Target: a replication-relaxation family protein from Mycobacterium avium, possibly a single domain of it.

Target sequence: MTTPNTGGSDRLHVVLLRLLADHHNALTTAQLRDLATEDLDRVGGVPLVNEVVYRALRTLLRRGTVRRHRSGGRHVQWSLTPSGRAAVHTESRAQ

Starting nanobody, numbered sequentially along its chain: QVQLQESGGGLVQAGGSLRLSCAASRSIVRRMTRNWYRQPPGMQRELVATITKDGTTKYADSVKGRFTISRDRARNTVYLQMNSLKPEDTGVYYCNASLNSKDDGTTLNYWGQGTQVTVSS

In silico complex, binder last:
């Protein structure tokens, strides 16, 4: 409960969890950025950069809602944990 | 889970028309490139038509002028209008959604299960 600019960070976290919930397979940071850009800003927005998305994913990792994978490639891949899947379901019902 | 489902295939006489549809179960695919492929009997799958996320269309030479790809973003559906069909157009038609992420050189693909199109003489 210590993040000063939570509005933007919270929205990105929600979008990332929902994107991961939509897929069978893990996604790379770059794939998540490209997909999240299409969801977050459709008018006049600034494109997301990998560093911002990676930091958001690190926060979700720390919270136990995503896991990080290194197998099979040069790039880190991300997927939901059971806790992350539950969080997406709870958020969908609240909306 | 993202699922793509083709419909509209069938048997048609040469010179006829068919319209294929490809519905996506999740809105995430509306921002991806959408493609139609076909697999003729005993041959490899080949690209037939493409519509990019910005609306640019491209076609294989063998279908240009006869086939039209279009998209209904609100319904997460793409169409392939096939006119002046020839027996050579016979095959299983697959829809595909793809994302190429240049920063890491990876691709993301979703495939439908296919719909049979048979064009008789």

All structures and binding effects here come from computation, not measurement.

## Design 1

Q: What does D104N do in the nanobody's CDR3?

A: D104 hydrogen-bonds to target T28, rests against A30 and H75, and makes a backbone hydrogen bond with H75. The mutation is predicted to be damaging, and no reliable binding pose emerges. Asparagine keeps aspartate's shape but loses its charge, so this site probably favors a carboxylate. The starting nanobody remains the incumbent, the best design so far.

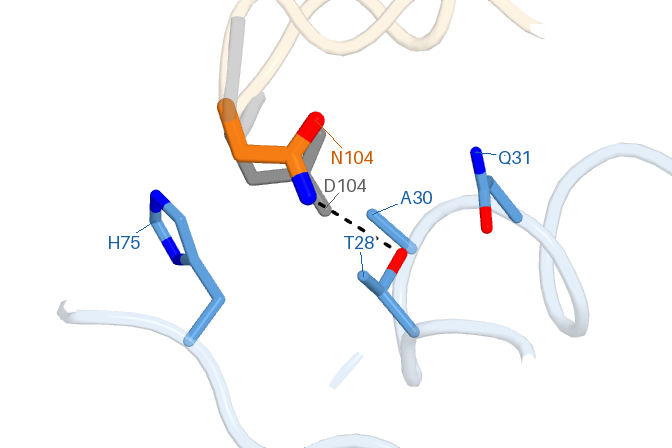
D104N beside target T28, A30, Q31 and H75, with the old side chain gray, the new one orange and target residues blue. In every panel, a dashed line is a polar contact in that particular model; the text goes by what most predictions agree on, which may be fewer bonds.

## Design 2

Q: How does I28R + R31I + D103S fare?

A: In CDR1, I28 packs against target L19 and L35, and R31 against target E38. In CDR3, D103 forms a salt bridge with target R33. Predicted affinity decreases, and the set is dropped. The complex is too uncertain to show new contacts or single out a cause.

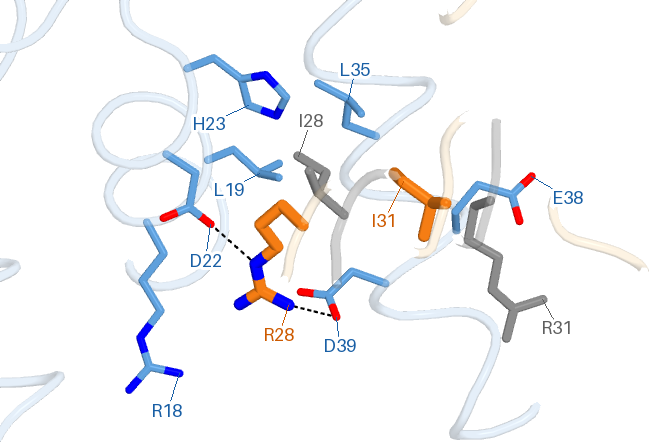
I28R and R31I near target L19, D22, L35, E38 and D39.

## Design 3

Q: What happens with L99M + D103E + L108Y, all in CDR3?

A: L99 lies against target D34 and L35, D103 pairs with target R33, and L108 touches target H23 and L27. This combination is predicted to be highly damaging, with no dependable pose. Each replacement is longer or bulkier, so crowding is plausible, though its source is unclear.

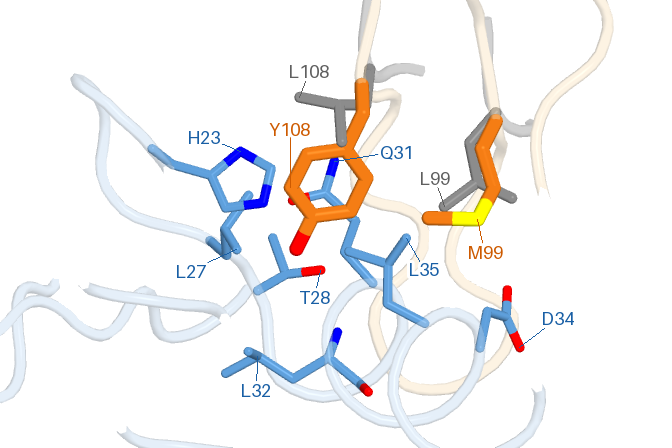
L108Y and L99M overlaid on the earlier pose, near target H23, L27, D34 and L35.

## Design 4

Q: What is the effect of K53L + D104T + Y110P?

A: K53, in CDR2, makes a salt bridge with target E38. D104 engages target T28, A30 and H75, while Y110 both hydrogen-bonds to and leans on target H23. Predicted affinity decreases sharply, and the binding geometry is unresolved. Two charges and an aromatic ring disappear together, and any of these losses could contribute.

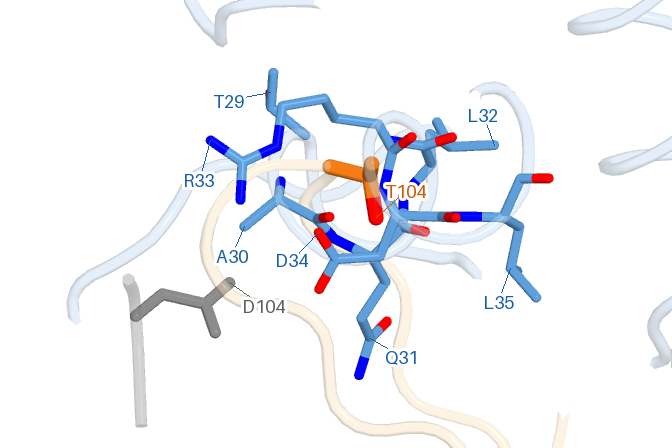
D104T overlaid on the earlier pose, near target A30, Q31, R33 and D34.

## Design 5

Q: What does S101D do in CDR3?

A: S101 hydrogen-bonds to target D34. This single mutation is predicted to be severely damaging, leaving no credible pose. The likely reason is the loss of a small hydrogen-bond donor, worsened here by placing one negative charge beside another.

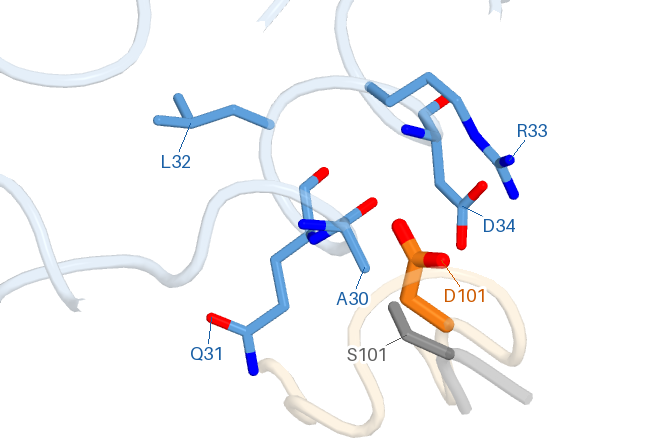
S101D overlaid on the earlier pose, near target A30, R33 and D34.

## Design 6

Q: How does R31M + L99F + D104G compare with the incumbent?

A: R31 touches target E38, L99 contacts target D34 and L35, and D104 meets target T28, A30 and H75. Predicted affinity decreases greatly, and the nanobody cannot be placed with confidence. Design 1 makes the missing carboxylate at 104 a suspect, but the other mutations may add to the loss.

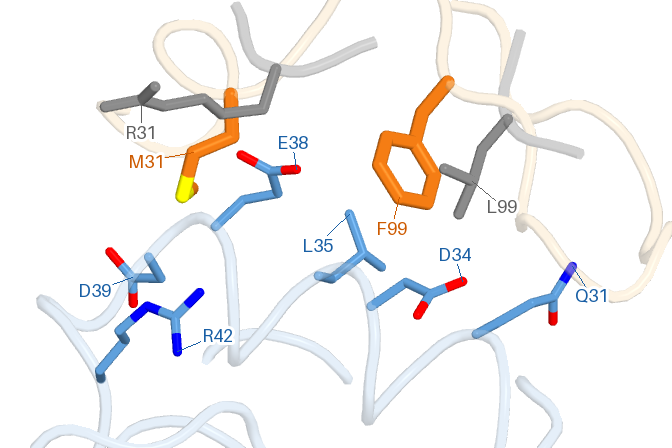
R31M and L99F near target D34, L35, E38 and D39.

## Design 7

Q: What follows from R31N + S101R + D103N?

A: R31 sits against target E38, S101 bonds to target D34, and D103 pairs with target R33. The trio is predicted to be very damaging, and its pose is uncertain. Arginine might seem a natural partner for target D34, but it may be too long for a space that serine fills. That idea is not tested separately.

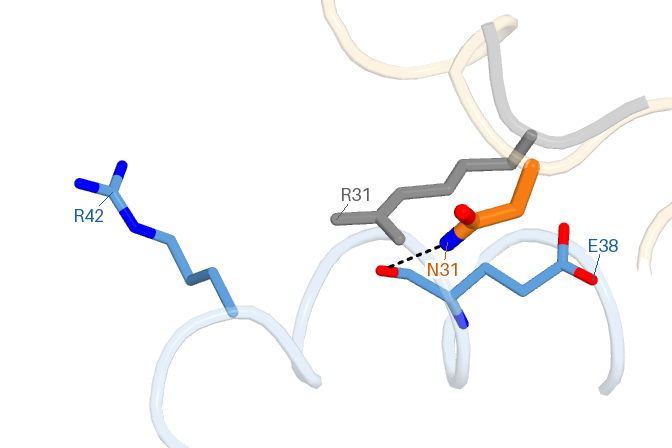
R31N near target E38 and R42.

## Design 8

Q: What about D103T + T106L + L108F in CDR3?

A: D103 has its salt bridge to target R33, T106 hydrogen-bonds to target Q31, and L108 nestles against target H23 and L27. Predicted affinity decreases steeply, with no trustworthy complex to inspect. Leucine cannot replace the threonine's hydrogen bond and phenylalanine needs extra room, either of which might matter.

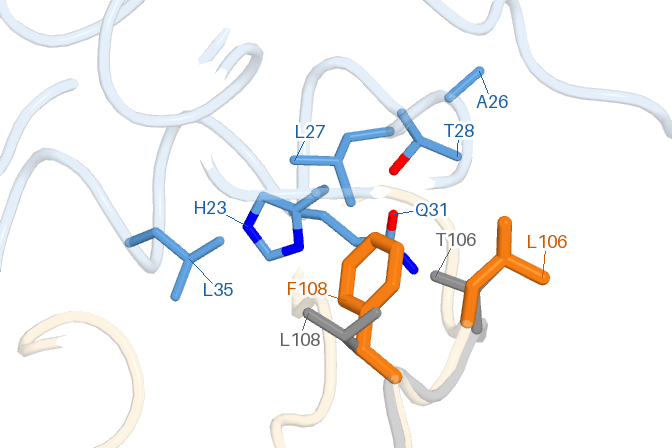
L108F and T106L overlaid on the earlier pose, near target H23, L27 and Q31.

## Design 9

Q: How does the interface respond to I28V + R30V + T106R?

A: I28 contacts target L19 and L35, R30 has no lasting partner on the target, and T106 bonds to target Q31. These mutations are predicted to be damaging, and no clear pose results. Reduced hydrophobic contact at 28 or a lost hydroxyl at 106 could be responsible. The starting nanobody is still the incumbent.

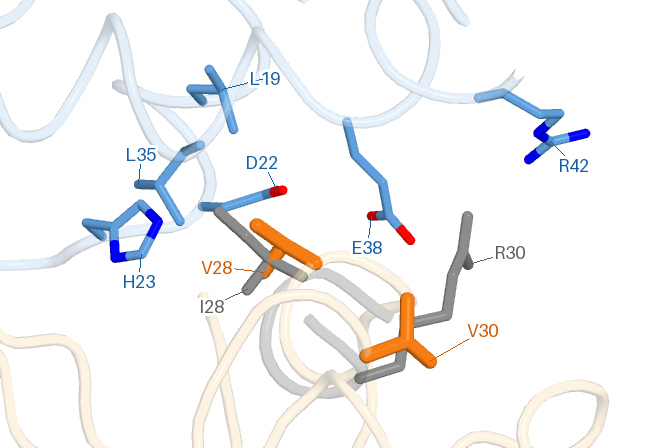
I28V and R30V near target L19, D22, L35 and E38.

## Design 10

Q: What does D103S do by itself?

A: D103 forms the salt bridge with target R33. The mutation is predicted to be advantageous, and this design becomes the incumbent. S103 gives up the salt bridge and hydrogen-bonds to target N50 instead. A small neutral side chain may sit more comfortably on this acid-rich face, and exposed salt bridges often contribute little. The result also points to the CDR1 pair as the problem in design 2.

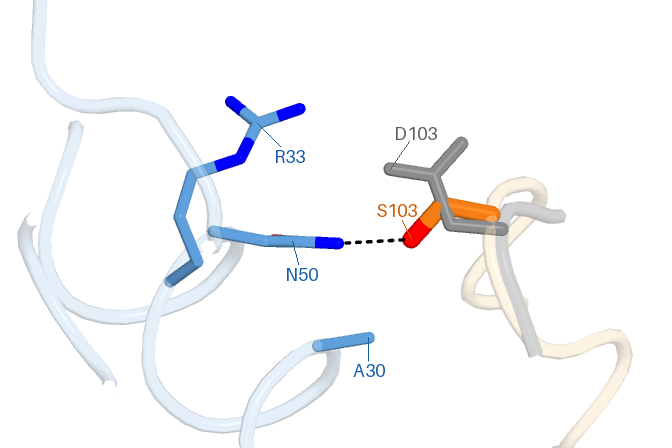
D103S near target A30, R33 and N50.

## Design 11

Q: What comes of L99Y + S101A + L108P?

A: In the new incumbent, L99 contacts target Q31, D34 and L35. S101 touches target A30 and bonds to D34, and L108 lies on target H23 and L27. A large decrease in affinity is predicted, without a convincing pose. Alanine removes the hydroxyl, tyrosine adds bulk and proline restricts the backbone, so several explanations remain open.

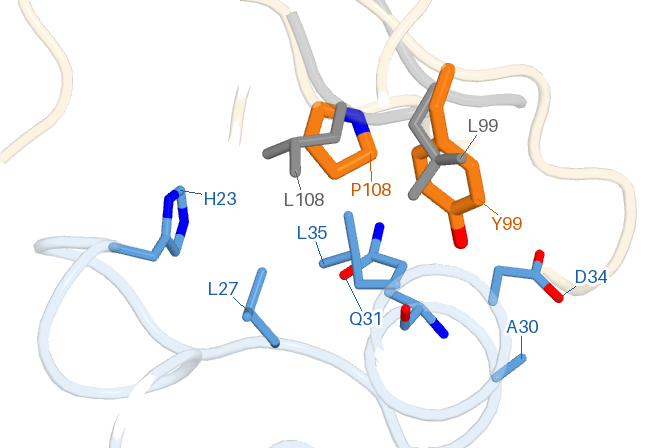
L99Y and L108P overlaid on the earlier pose, near target H23, L27, D34 and L35.

## Design 12

Q: What does I28R + R30Y + R31I do in CDR1?

A: I28 now contacts target L19, D22 and L35, with a backbone hydrogen bond to D22. R30 only grazes target E38. R31 lies against target L19, L35 and E38, bonds to the L35 backbone and forms a salt bridge with D39.

The set is predicted to be tolerated, with affinity about unchanged, so the incumbent stays. R28 touches target L19 and pairs with D22 and D39, but comes close to the positive target R18. Y30 rests on target E38, I31 on L35 and E38, and nanobody V2 gains contact with target H23. Arginine and isoleucine have roughly traded jobs, and the gains and losses appear to cancel.

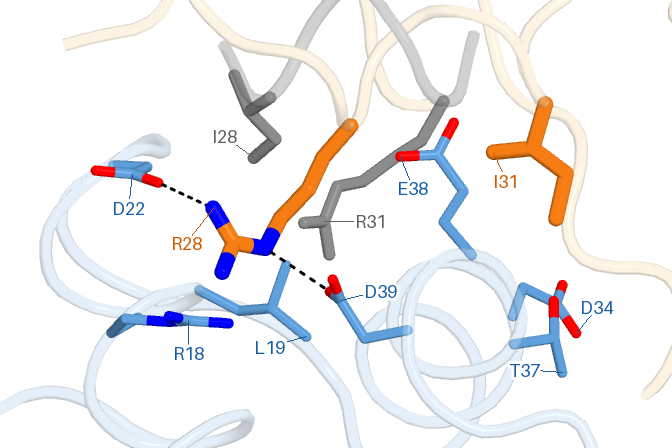
I28R and R31I near target R18, L19, D22, E38 and D39.

## Design 13

Q: How does R31F + L99T + T106H perform?

A: R31 contacts target L19, L35 and E38 and pairs with D39. L99 covers target Q31, D34 and L35, while T106 bonds to target Q31 and touches H75. The design is predicted to be strongly damaging, and its placement is unreliable. Target D39 would lose its arginine partner with no replacement, though the CDR3 mutations could matter as much.

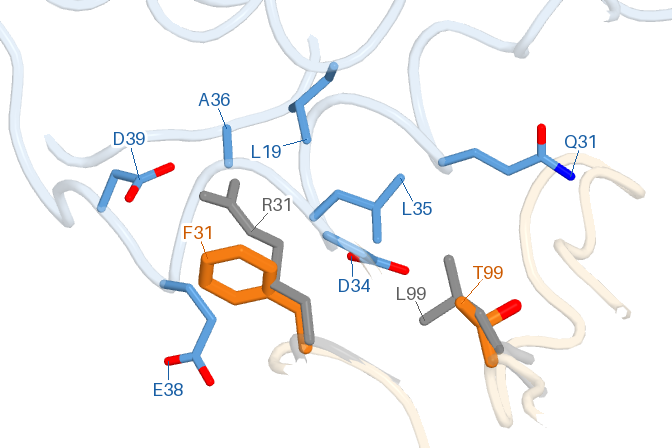
R31F and L99T overlaid on the earlier pose, near target D34, L35, E38 and D39.

## Design 14

Q: What is the result of I28R + V29L + R31I?

A: I28 meets target L19, D22 and L35, V29 makes no persistent contact, and R31 spans target L19, L35, E38 and D39. Predicted affinity increases, and all three mutations pass into the new incumbent.

R28 touches target L19 and forms salt bridges with D22 and D39, while I31 packs against target D34, L35 and E38. L29 merely brushes target E38, but its neighbor R30 gains a backbone hydrogen bond to that residue. This sequence differs from design 2 only by V29L, so the leucine matters in this setting, perhaps by shaping CDR1 to present the swapped side chains.

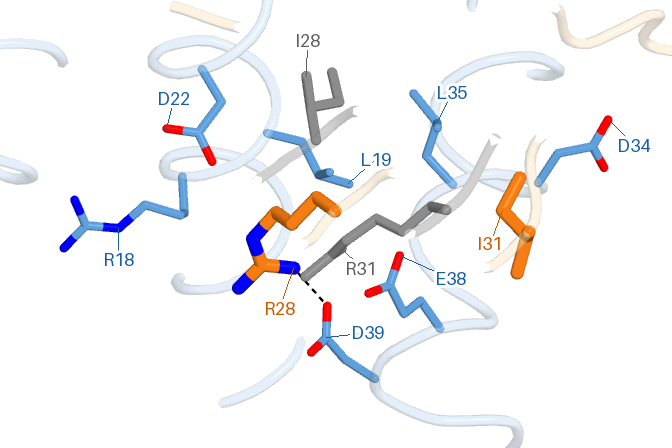
I28R and R31I near target L19, D22, L35, E38 and D39.

## Design 15

Q: What does N100Y do in CDR3?

A: N100 makes only glancing contact with target D34. The mutation is predicted to be advantageous and is carried forward. Y100 hardly reaches target D34 either, although L29, over in CDR1, gains a backbone hydrogen bond to target E38. Direct contacts at 100 do not explain the gain; the ring may help steady the loops.

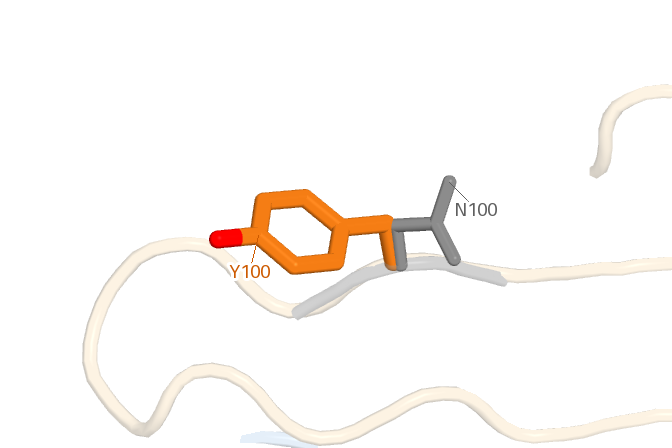
N100Y, with no target residue near enough to be drawn.

## Design 16

Q: What happens with D104S?

A: D104 still bonds to target T28 and packs against A30 and H75, with its backbone hydrogen bond to H75. Predicted affinity decreases drastically, and no well-defined pose remains. Serine is polar but shorter and uncharged. Together with design 1, this suggests that the site needs the carboxylate itself.

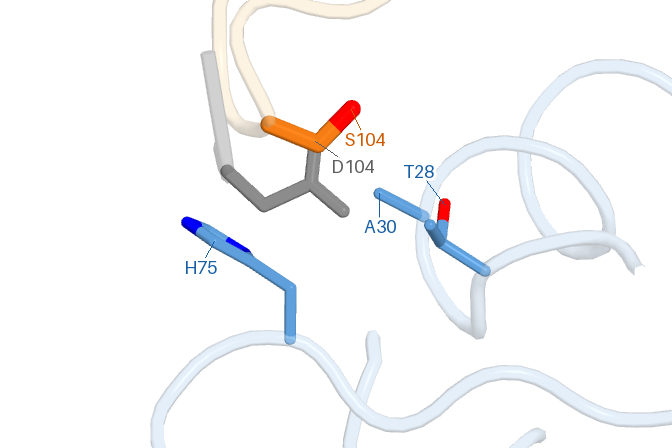
D104S near target T28, A30 and H75.

## Design 17

Q: What is the effect of Y100F?

A: Y100 just skims target D34. The mutation is predicted to be tolerated, with essentially no change in affinity, and the incumbent keeps its tyrosine. F100 makes the same faint contact. The hydroxyl therefore seems dispensable, and the benefit at this position probably comes from the ring.

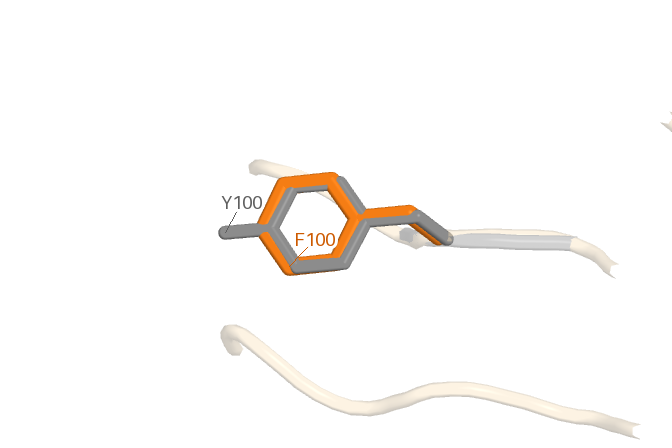
Y100F, with no target residue close enough to show.

## Design 18

Q: How does R28N + S103F + D104Y fare?

A: R28 pairs with target D39, S103 bonds to target N50, and D104 holds target T28, A30 and H75. The combination is predicted to be extremely damaging and gives no believable pose. Losing D104 may be enough, but the missing positive charge at 28 and the bulk at 103 could also contribute.

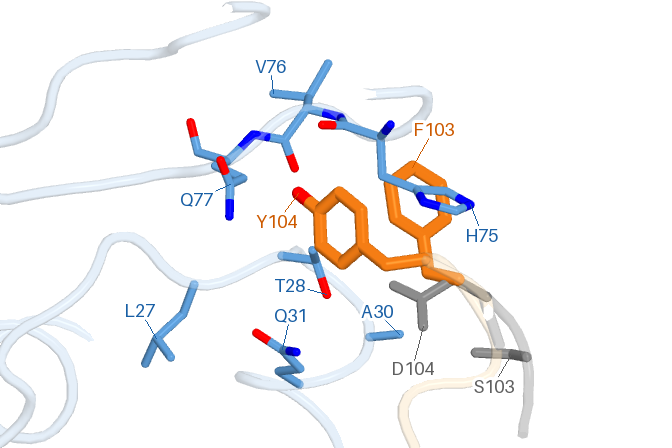
D104Y and S103F overlaid on the earlier pose, near target T28, A30, Q31 and H75.

## The resulting nanobody

Design 15 is the best overall, carrying I28R + V29L + R31I + N100Y + D103S. Its predicted affinity is far higher than the starting nanobody's, and its interface is modelled with confidence.

Final sequence: QVQLQESGGGLVQAGGSLRLSCAASRSRLRIMTRNWYRQPPGMQRELVATITKDGTTKYADSVKGRFTISRDRARNTVYLQMNSLKPEDTGVYYCNASLYSKSDGTTLNYWGQGTQVTVSS

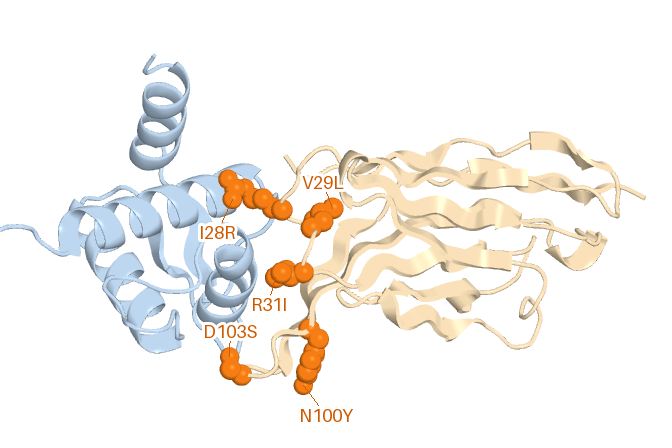
The final complex, with the target pale blue, the nanobody pale orange and the mutated side chains as orange spheres.

## What this target wants

The predictions favor a CDR3 with small, well-placed polar groups: aspartate at 104 for target T28 and H75, and serine at 101 for target D34 and at 103 for target N50. T106 bonds to target Q31, L99 and L108 cover target L35 and L27, and Y110 engages target H23. These four were changed only in combinations, all predicted to be damaging, so their individual importance is uncertain. Position 100 favors an aromatic ring despite scant contact.

In CDR1, the favored arrangement is arginine at 28 for target D39 and isoleucine at 31 against target L35, supported by leucine at 29. Target E38 makes backbone hydrogen bonds with L29 and R30, plus a salt bridge with R30. Framework residues Q1 and V2 add contacts with target D22, H23 and H24.

The predictions argue against replacing D104, putting an acid at 101 beside target D34, or swapping residues 28 and 31 without an accompanying change in that loop.